The target was a PepSY domain-containing protein from Terriglobia, possibly a single domain of a larger chain. Its binding site ran along a glutamate-rich strand and took in neighbouring strands and helical segments near both ends of the sequence.

Target sequence: MIDVKQAVQIAKAKAIEILEKNSSTLEEIEREMYKGRDVWFITLSVPRDVEELPVMARLSADPLQYKRFLIDAETGELAAIQLRETASR

The binder was an antibody Fv with a heavy chain (HC) and a light chain (LC), starting from: VH: EVQLVESGGGLVQPGGSLRLSCAASGYTFSSYSMNWVRQAPGKGLEWVGDIRPYEGLTNYNQNFKDRFTISRDKSKNTAYLQMNSLRAEDTAVYYCARTEKLRRFVYVMKYWGQGTLVTVSS VL: DIQMTQSPSSLSASVGDRVTITCRASESLSLFGIDLLNWFQQKPGKAPKLLIYSASTLESGVPSRFSGSGSGTDFTLTISSLQPEDFATYYCHQKLFRPQAFGQGTKVEIK

The two are predicted to dock like this:
Amino acid sequence: MIDVKQAVQIAKAKAIEILEKNSSTLEEIEREMYKGRDVWFITLSVPRDVEELPVMARLSADPLQYKRFLIDAETGELAAIQLRETASR
Amino acid sequence: EVQLVESGGGLVQPGGSLRLSCAASGYTFSSYSMNWVRQAPGKGLEWVGDIRPYEGLTNYNQNFKDRFTISRDKSKNTAYLQMNSLRAEDTAVYYCARTEKLRRFVYVMKYWGQGTLVTVSS
Amino acid sequence: DIQMTQSPSSLSASVGDRVTITCRASESLSLFGIDLLNWFQQKPGKAPKLLIYSASTLESGVPSRFSGSGSGTDFTLTISSLQPEDFATYYCHQKLFRPQAFGQGTKVEIK
């Protein structure tokens, strides 16, 4: 079993390890009690890599991205990262 | 001032489909979810799901995830609820509501539309 | 799913009465010492309106006769002196556990 403090530490470590984001801010915490799964949803904001965008896209880019880390509350295992918005048309 | 207007409700036969819209105006980028909440006649409130407008990330009440899909169009400042395989039990007023961050860790549906009625009847 | 149980389901009271509504959650709603329980008011034909968040904090513009108390799993909404405009249905709500959940509602009728 891991507590919320441990779940946040794991999420921030995974942001560094997997997303190469050394700066992240804790935004939201939720817990999911879904059919045999006990999961911490840790939402972090991280800087967007705007320098990798075309020049015109940089003018309208949001400075932050929001990533949700799903941390198993029993084991501390990273179950998922929700990285991408579905582009709306 | 934030205003939310639902539309697309009406009468539909069982097994049919319907798409609801929630148009937002006066919107400032406060970053948080647009929710769908329904209320069957004479019954309480039931959360259907939400979407984060920028990321497009969705969450569903598991009772609906197989039949209902939430989406949005950022350019139109509009969220959608696609309802498929409708049943009589889906008859309800459907509200959209925007979550606001009121304090650290405190996120609450503060702004609500007036609702749109969906009637599923033979 | 977390269960949110309100009591009573309905009540009838006179103007000036003190009214108390309770809400019980099947899991603790406490996070870092904050109780993540909200109260909404819904008048007939209208959308719900936020009254109280974090168990006891009044939303802007809500009359001071409304108050919230409790912690963990047990919460109370109190109207200290019922007014004619307070007839409505009241819902507790939580967002800590997914899916978000409302209580079944408490209908307050004024004579």
């Amino acid at each position: 079993m891991i507590d919320v403090k441990q779940a946040v530490q794991i999420a921030k470590a995974k942001a560094i390890e997997i997303l190469e984001k050394n700066s992240s801010t804790l935004e939201e915490i939720e817990r999911e009690m879904y059919k045999g799964r006990d999961v911490w949803f840790i939402t972090l904001s991280v800087p967007r890599d705007v320098e990798e965008l075309p020049v015109m896209a940089r003018l309208s880019a949001d400075p932050l991205q929001y990533k949700r880390f799903l941390i198993d509350a029993e084991t501390g295992e990273l179950a998922a990262i929700q990285l991408r918005e579905t582009a709306s048309r | 001032e934030v205003q939310l207007v639902e539309s697309g409700g009406g009468l539909v036969q069982p097994g049919g489909s319907l798409r609801l819209s929630c148009a937002a105006s006066g919107y400032t980028f406060s970053s948080y979810s647009m929710n769908w909440v329904r209320q069957a006649p004479g019954k309480g409130l039931e959360w259907v799901g939400d979407i984060r407008p920028y990321e497009g990330l969705t969450n569903y009440n598991q009772n609906f995830k197989d039949r209902f899909t939430i989406s949005r169009d950022k350019s139109k400042n509009t969220a959608y609820l696609q309802m498929n395989s409708l049943r009589a039990e889906d008859t309800a007023v459907y509200y959209c509501a925007r979550t606001e961050k009121l304090r650290r860790f405190v996120y609450v549906m503060k702004y609500w539309g007036q609702g749109t009625l969906v009637t599923v009847s033979s | 799913d977390i269960q949110m149980t309100q009591s009573p389901s309905s009540l009838s009271a006179s103007v000036g009465d003190r009214v108390t509504i309770t809400c019980r959650a099947s899991e603790s709603l406490s996070l870092f010492g904050i109780d993540l329980l909200n109260w909404f008011q819904q008048k007939p034909g209208k959308a719900p309106k936020l009254l109280i968040y974090s168990a006891s904090t009044l939303e802007s513009g809500v009359p001071s006769r409304f108050s919230g108390s409790g912690s963990g799993t047990d919460f109370t909404l109190t109207i200290s002196s019922l007014q004619p405009e307070d007839f409505a249905t009241y819902y507790c709500h939580q967002k800590l556990f997914r899916p978000q959940a409302f209580g079944q509602g408490t209908k307050v009728e004024i004579k």

None of these binders was made or assayed, and all structures and outcomes were computed. Numbering is sequential along each chain and follows no antibody scheme. Binder residues carry HC or LC, and residues without a prefix belong to the target. Each trial was made from, and compared with, the baseline, meaning the best design up to that point.

Trial 1 combined HC G56H in CDR-H2 with HC Y107N in CDR-H3. HC Gly56 had only grazed Thr86, while HC Tyr107 had hydrogen-bonded to the Glu27 backbone and rested against Glu28. The pair was predicted to give a worse binder and was dropped. The variant could not be placed reliably on the target. Losing the aromatic ring was a plausible cause, but the substitutions were not separated.

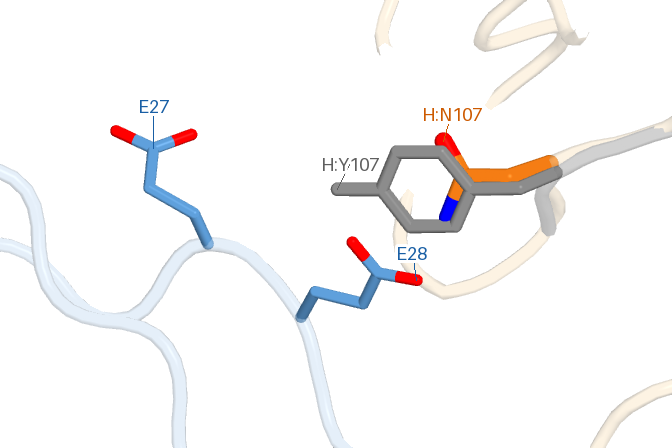
HC Y107N overlaid on the earlier pose near Glu27 and Glu28, with the old side chain gray, the new one orange and target residues blue. Throughout, dashed lines are the polar contacts of just the one model drawn; the text follows the consensus of the predictions, so the two can differ.

Trial 2 made HC R52D in CDR-H2, where the arginine had formed a salt bridge with Glu28. With this substitution, predicted affinity increased, and the variant became the baseline. The pose shifted, and the aspartate made only marginal contact with Glu85. That contact hardly explained the gain, so removing the arginine may have let the Fv settle more favorably.

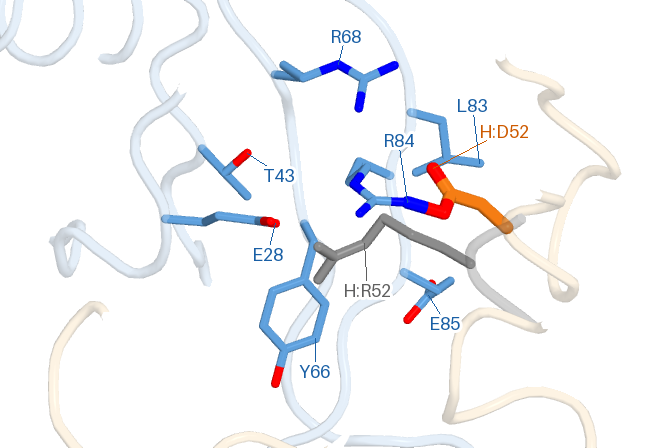
HC R52D with target residues including Glu28, Arg68, Arg84 and Glu85.

Trial 3 paired HC L57F in CDR-H2 with LC L96A in CDR-L3. HC Leu57 had lain against Gln82, and LC Leu96 had shared a backbone hydrogen bond with Arg31. The prediction flagged the pair as looser than the baseline, which stayed in place. The phenylalanine reached both Gln82 and Leu83, and the alanine kept the backbone bond, but LC Leu31 lost Val4. The smaller alanine may have left the light-chain loops less well supported, though either substitution could have been responsible.

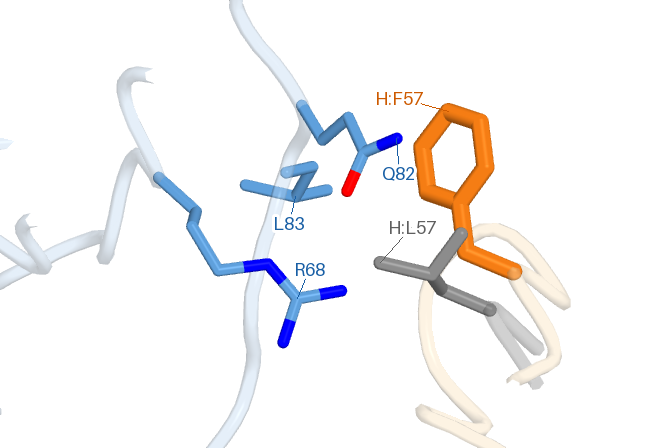
HC L57F with Arg68, Gln82 and Leu83.

Trial 4 made HC D52F, replacing the aspartate that had brushed Glu85. The change was computed to be about neutral, and the aspartate was retained. The ring packed against Arg84, while HC Tyr54 lost its contact with Arg48. Since an acid and an aromatic residue fared alike, the earlier gain probably owed more to removing arginine than to adding negative charge.

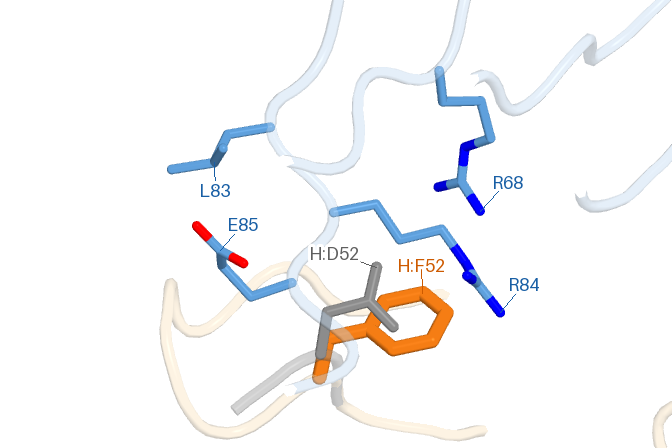
HC D52F with Arg68, Leu83, Arg84 and Glu85.

Trial 5 tested LC L96T, at the leucine whose backbone bonded to Arg31. Affinity was expected to fall sharply, and the leucine stayed. No dependable pose emerged. Threonine is shorter, more polar and branched next to the backbone, so it may have failed to support the loop shape needed for that bond.

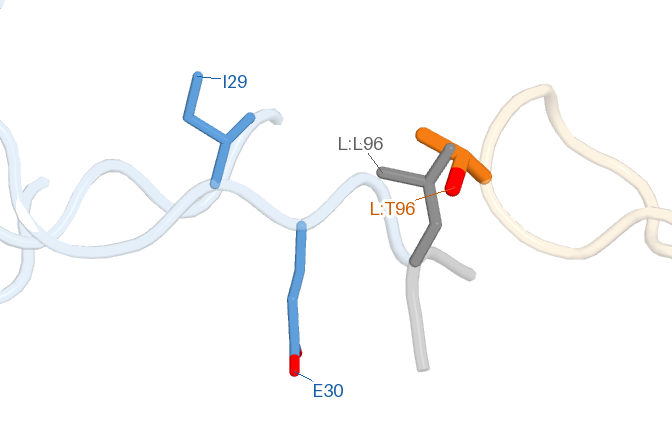
LC L96T with Ile29 and Glu30.

Trial 6 made LC F97M in CDR-L3, where the ring had lain against Arg31 and Met33. It was flagged as far looser in the prediction and was discarded. The modelled complex was too uncertain to show new contacts. Methionine is hydrophobic but flexible, and probably could not replace a flat, rigid surface against those long side chains.

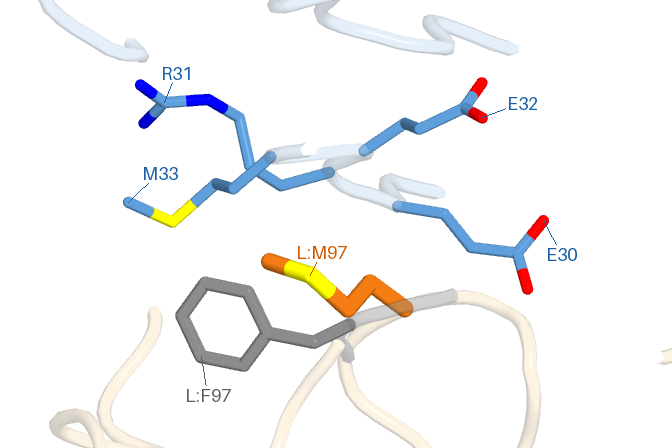
LC F97M overlaid on the earlier pose beside Glu30, Arg31, Glu32 and Met33.

Trial 7 introduced HC S30Y and HC Y32W in CDR-H1. HC Ser30 had made no consistent target contact, and HC Tyr32 had just reached Ala87. The result was predicted to be a comparable binder and was not adopted. In a shifted pose, the tryptophan met Thr43 and Tyr66, while HC Tyr30 found no steady partner. The new packing apparently offered no net advantage.

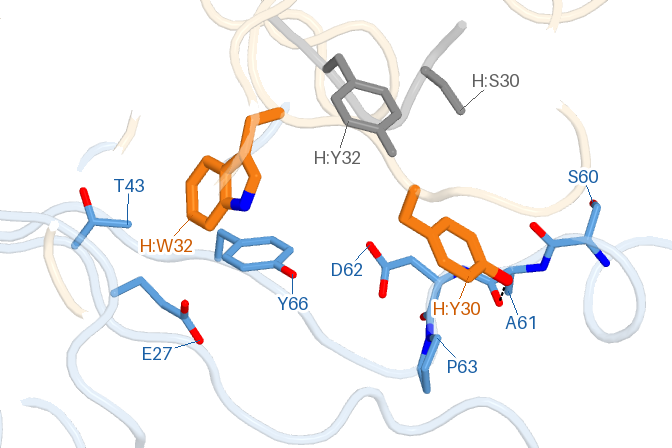
HC Y32W and HC S30Y with target residues including Glu27, Thr43, Pro63 and Tyr66.

Trial 8 made LC F32A in CDR-L1, whose ring had nestled against Val4, Lys5 and Ile29. With alanine there, computed affinity dropped steeply, and the baseline stood. No trustworthy placement was found. A methyl group was presumably too small to cover this largely nonpolar patch between helix and strand.

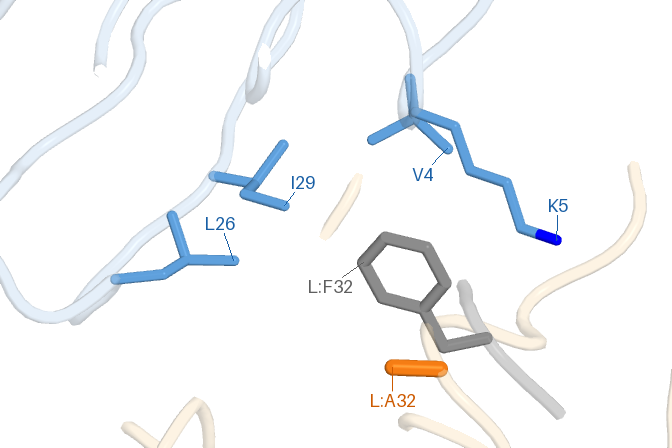
LC F32A with Val4, Lys5, Leu26 and Ile29.

Trial 9 tested LC R98W in CDR-L3. The arginine had packed against Glu30 and Phe41, formed a salt bridge with Glu30 and shared a backbone hydrogen bond with Arg31, although it sat near the positive charge of Arg68. The variant was marked as much looser in predicted binding and was set aside. Its pose was unresolved. Any relief of charge repulsion seemed to be outweighed by losing the salt bridge or having to accommodate a bulky ring.

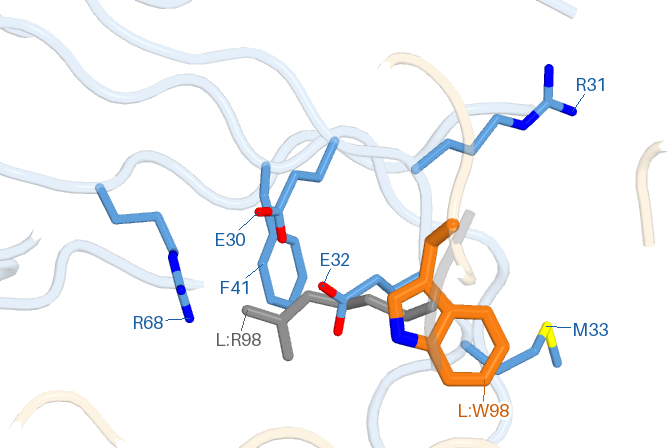
LC R98W with target residues including Glu30, Arg31, Phe41 and Arg68.

Trial 10 combined HC E100R and HC L102K in CDR-H3. HC Glu100 had lightly touched Arg89, and HC Leu102 had no stable target contact. The combination was predicted to be a far worse binder and was not kept. No clear binding geometry emerged. Extra positive charge in an already basic loop might have altered its shape or repelled Arg89, but neither substitution was tested alone.

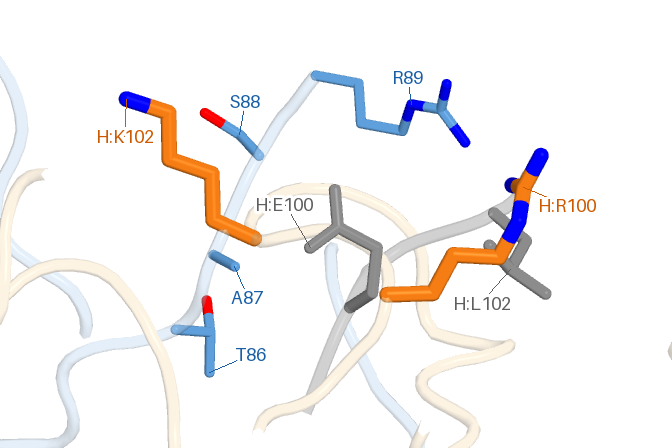
HC L102K and HC E100R overlaid on the earlier pose near Thr86, Ala87, Ser88 and Arg89.

Trial 11 made LC R98S, replacing the arginine that engaged Glu30, Arg31 and Phe41. Affinity was predicted to decrease greatly, so the arginine remained. The Fv could not be positioned with confidence. With both a small and a large neutral residue faring badly, loss of the long, positive side chain was a likelier explanation than crowding alone.

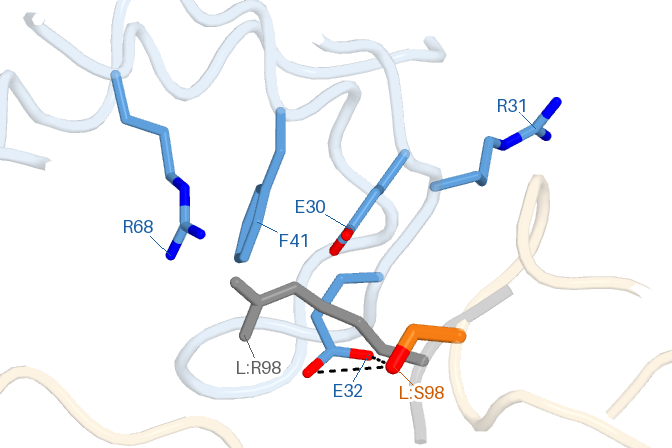
LC R98S with Glu30, Arg31, Glu32, Phe41 and Arg68.

Trial 12 tested HC Y107P. The tyrosine had rested on Glu27 and Glu28 and hydrogen-bonded to the Glu27 backbone. Modelling flagged the variant as far looser than the baseline, and it was dropped. Its contacts could not be read reliably. Proline removes both the aromatic ring and the backbone NH and restricts the chain, any of which could have upset CDR-H3.

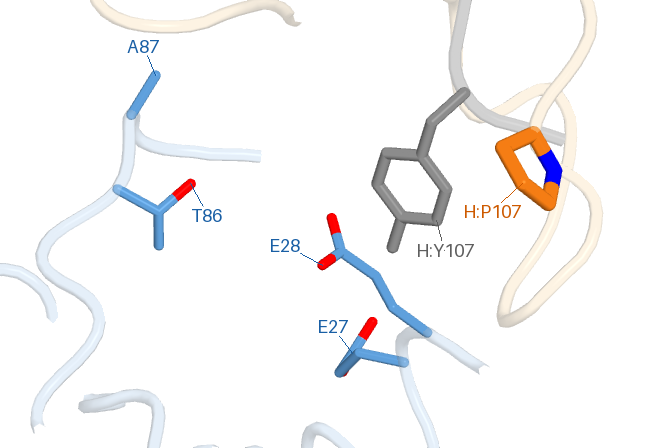
HC Y107P with Glu27, Glu28, Thr86 and Ala87.

Trial 13 made HC E100D, shortening the glutamate that had skimmed Arg89 by one methylene group. This was computed to be a much worse binder, and the glutamate was kept. No settled pose was obtained. The faint original contact did not explain so large an effect; the glutamate's reach may have mattered for holding the loop in shape.

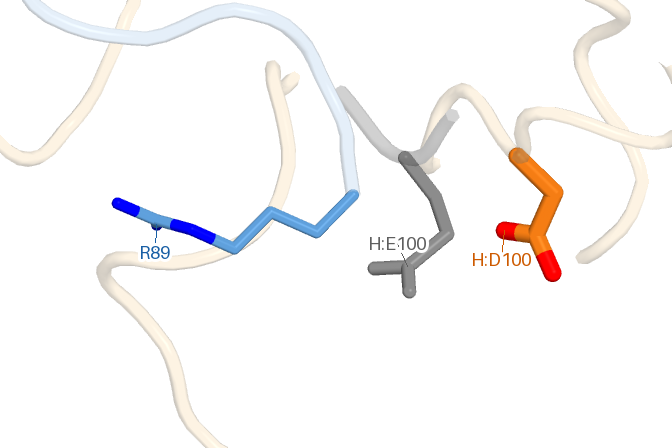
HC E100D with Arg89.

Trial 14 paired HC S31Y in CDR-H1 with HC Y107F. HC Ser31 had grazed Ala87, and HC Tyr107 had lain against Glu27 and Glu28 while bonding to the Glu27 backbone. With both substitutions, expected affinity rose, and the variant became the baseline. HC Tyr31 formed a backbone hydrogen bond with Ala87, while HC Phe107 kept only the Glu28 packing. HC Tyr54 exchanged Arg48 for Leu83, and HC Arg104 gained a hydrogen bond to the Leu26 backbone. Neither substitution could be credited alone, but comparison with asparagine and proline suggested that the ring at HC position 107 mattered more than its hydroxyl.

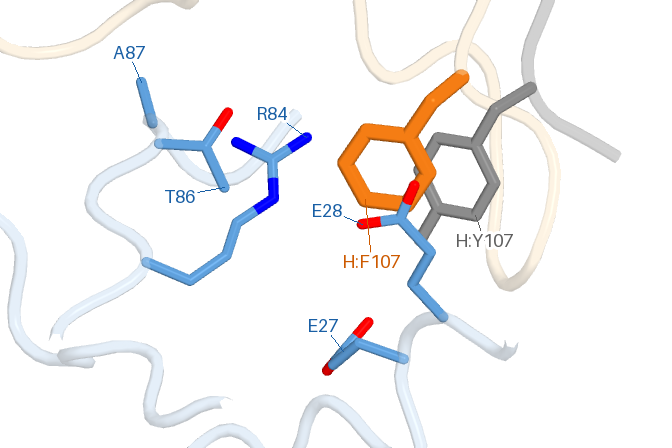
HC Y107F with Glu27, Glu28, Arg84, Thr86 and Ala87.

Trial 15 made HC Y31N, replacing the tyrosine whose backbone had bonded to Ala87. The prediction flagged it as tighter, and it was carried forward as the baseline. The asparagine packed against Arg89, as did HC Tyr32, and HC Lys101 gained a backbone hydrogen bond with the same residue. HC Leu57 lost Gln82. The smaller polar side chain may have made room for the target's C-terminus between CDR-H1 and CDR-H3.

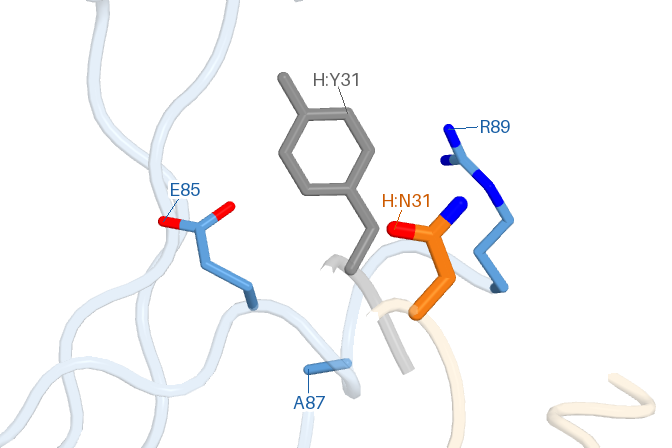
HC Y31N with Glu85, Ala87 and Arg89.

Trial 16 tested LC L96W. In this baseline, the leucine had touched Ile29 as well as bonding to the Arg31 backbone. The variant was predicted to be a far poorer binder and was discarded. It had no reliable placement. Tryptophan was probably too bulky, and the alanine and threonine variants were also consistent with a need for a leucine-sized hydrophobic residue.

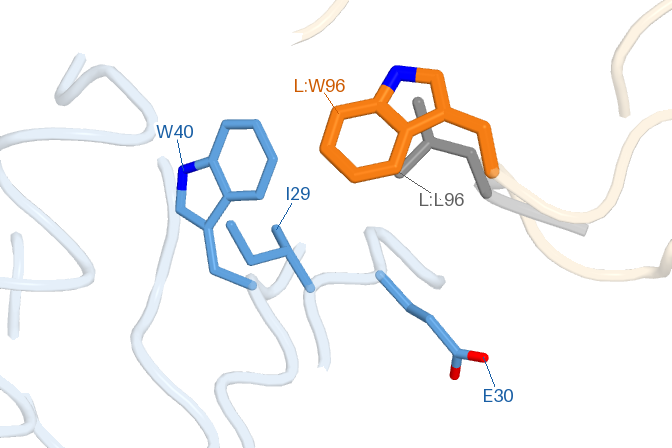
LC L96W with Ile29, Glu30 and Trp40.

Trial 17 combined HC Y32M in CDR-H1 with LC E27V in CDR-L1. HC Tyr32 had leaned on Arg89, and LC Glu27 on Met33. With this pair, modelled affinity fell a long way, and the baseline was unchanged. The pose moved, and neither new residue held a steady target contact. HC Ser33 and HC Asp52 lost Thr86, and HC Tyr54 lost Leu83. New packing of HC Glu55 on Arg84, HC Leu57 on Gln82 and HC Phe107 on Glu27 apparently did not compensate. Either substitution could have driven the loss.

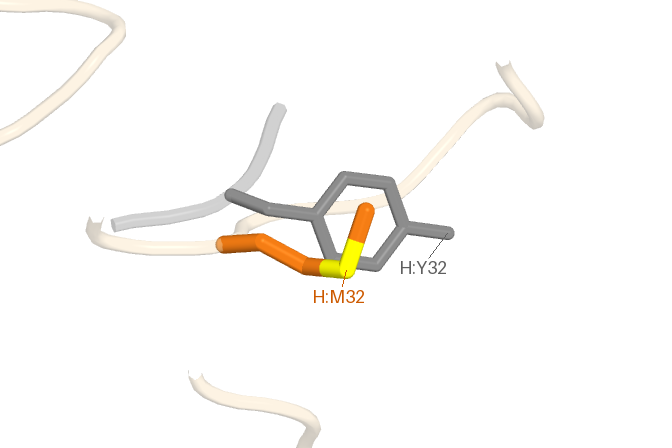
HC Y32M, with the old binder overlaid on the new pose and no target residue near enough to draw.

Trial 18 made LC R98K. The arginine had contacted Glu30, Glu32 and Phe41, with its salt bridge to Glu30 and backbone bond to Arg31. Lysine was flagged as looser in the prediction and was not adopted. It preserved those interactions and remained near Arg68, but HC Tyr32 lost Arg89, and HC Ser33 and HC Asp52 lost Thr86, while HC Leu57 regained Gln82. The penalty was milder than with tryptophan or serine, suggesting that charge did part of the work and that arginine's shape helped seat the whole Fv.

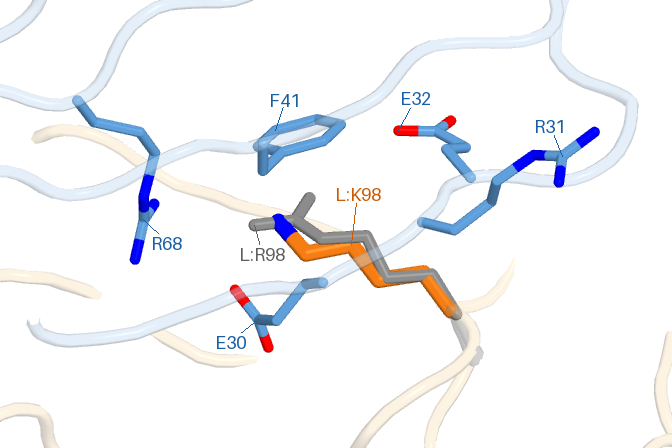
LC R98K with Glu30, Arg31, Glu32, Phe41 and Arg68.

The best design overall came from trial 15 and differed from the start by HC S31N, HC R52D and HC Y107F. It was predicted to be a far better binder than the starting Fv, with moderate confidence in the modelled interface.

Final sequence: VH: EVQLVESGGGLVQPGGSLRLSCAASGYTFSNYSMNWVRQAPGKGLEWVGDIDPYEGLTNYNQNFKDRFTISRDKSKNTAYLQMNSLRAEDTAVYYCARTEKLRRFVFVMKYWGQGTLVTVSS VL: DIQMTQSPSSLSASVGDRVTITCRASESLSLFGIDLLNWFQQKPGKAPKLLIYSASTLESGVPSRFSGSGSGTDFTLTISSLQPEDFATYYCHQKLFRPQAFGQGTKVEIK

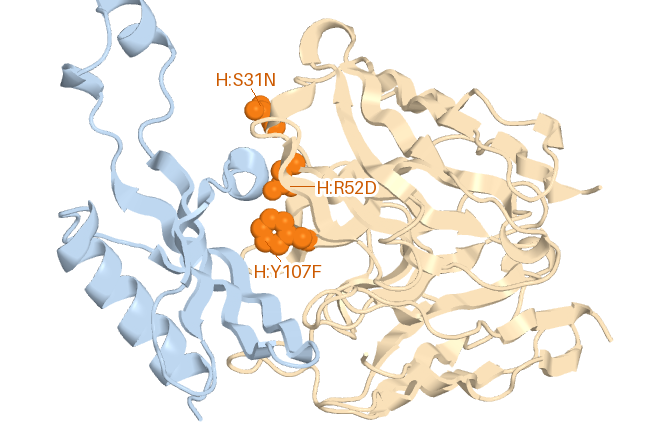
The whole final complex, with the target pale blue, the binder pale orange and side chains that differ from the start as orange spheres.

The predictions favored a light chain that gripped the target's acidic strand and its nonpolar flanks. That meant leucine at LC 96 and arginine at LC 98, both bonding to the Arg31 backbone, with the arginine also pairing with Glu30. It also meant aromatic rings at LC 32, over Val4 and Ile29, and at LC 97, against Arg31 and Met33. LC Lys95 and HC Lys101 supplied further salt bridges to the strand, although neither was varied.

On the heavy chain, the predictions favored asparagine over tyrosine at HC 31 beside Arg89, and glutamate at HC 100. They also leaned toward aromatic residues at HC 32 and HC 107, on evidence partly from paired substitutions. At HC 52 they preferred aspartate, which finally paired with Arg84, to arginine, though phenylalanine did about as well when tried. They argued against removing the light-chain rings, resizing LC 96, placing proline at HC 107, or assuming that a side chain of the same charge would serve at LC 98 or HC 100.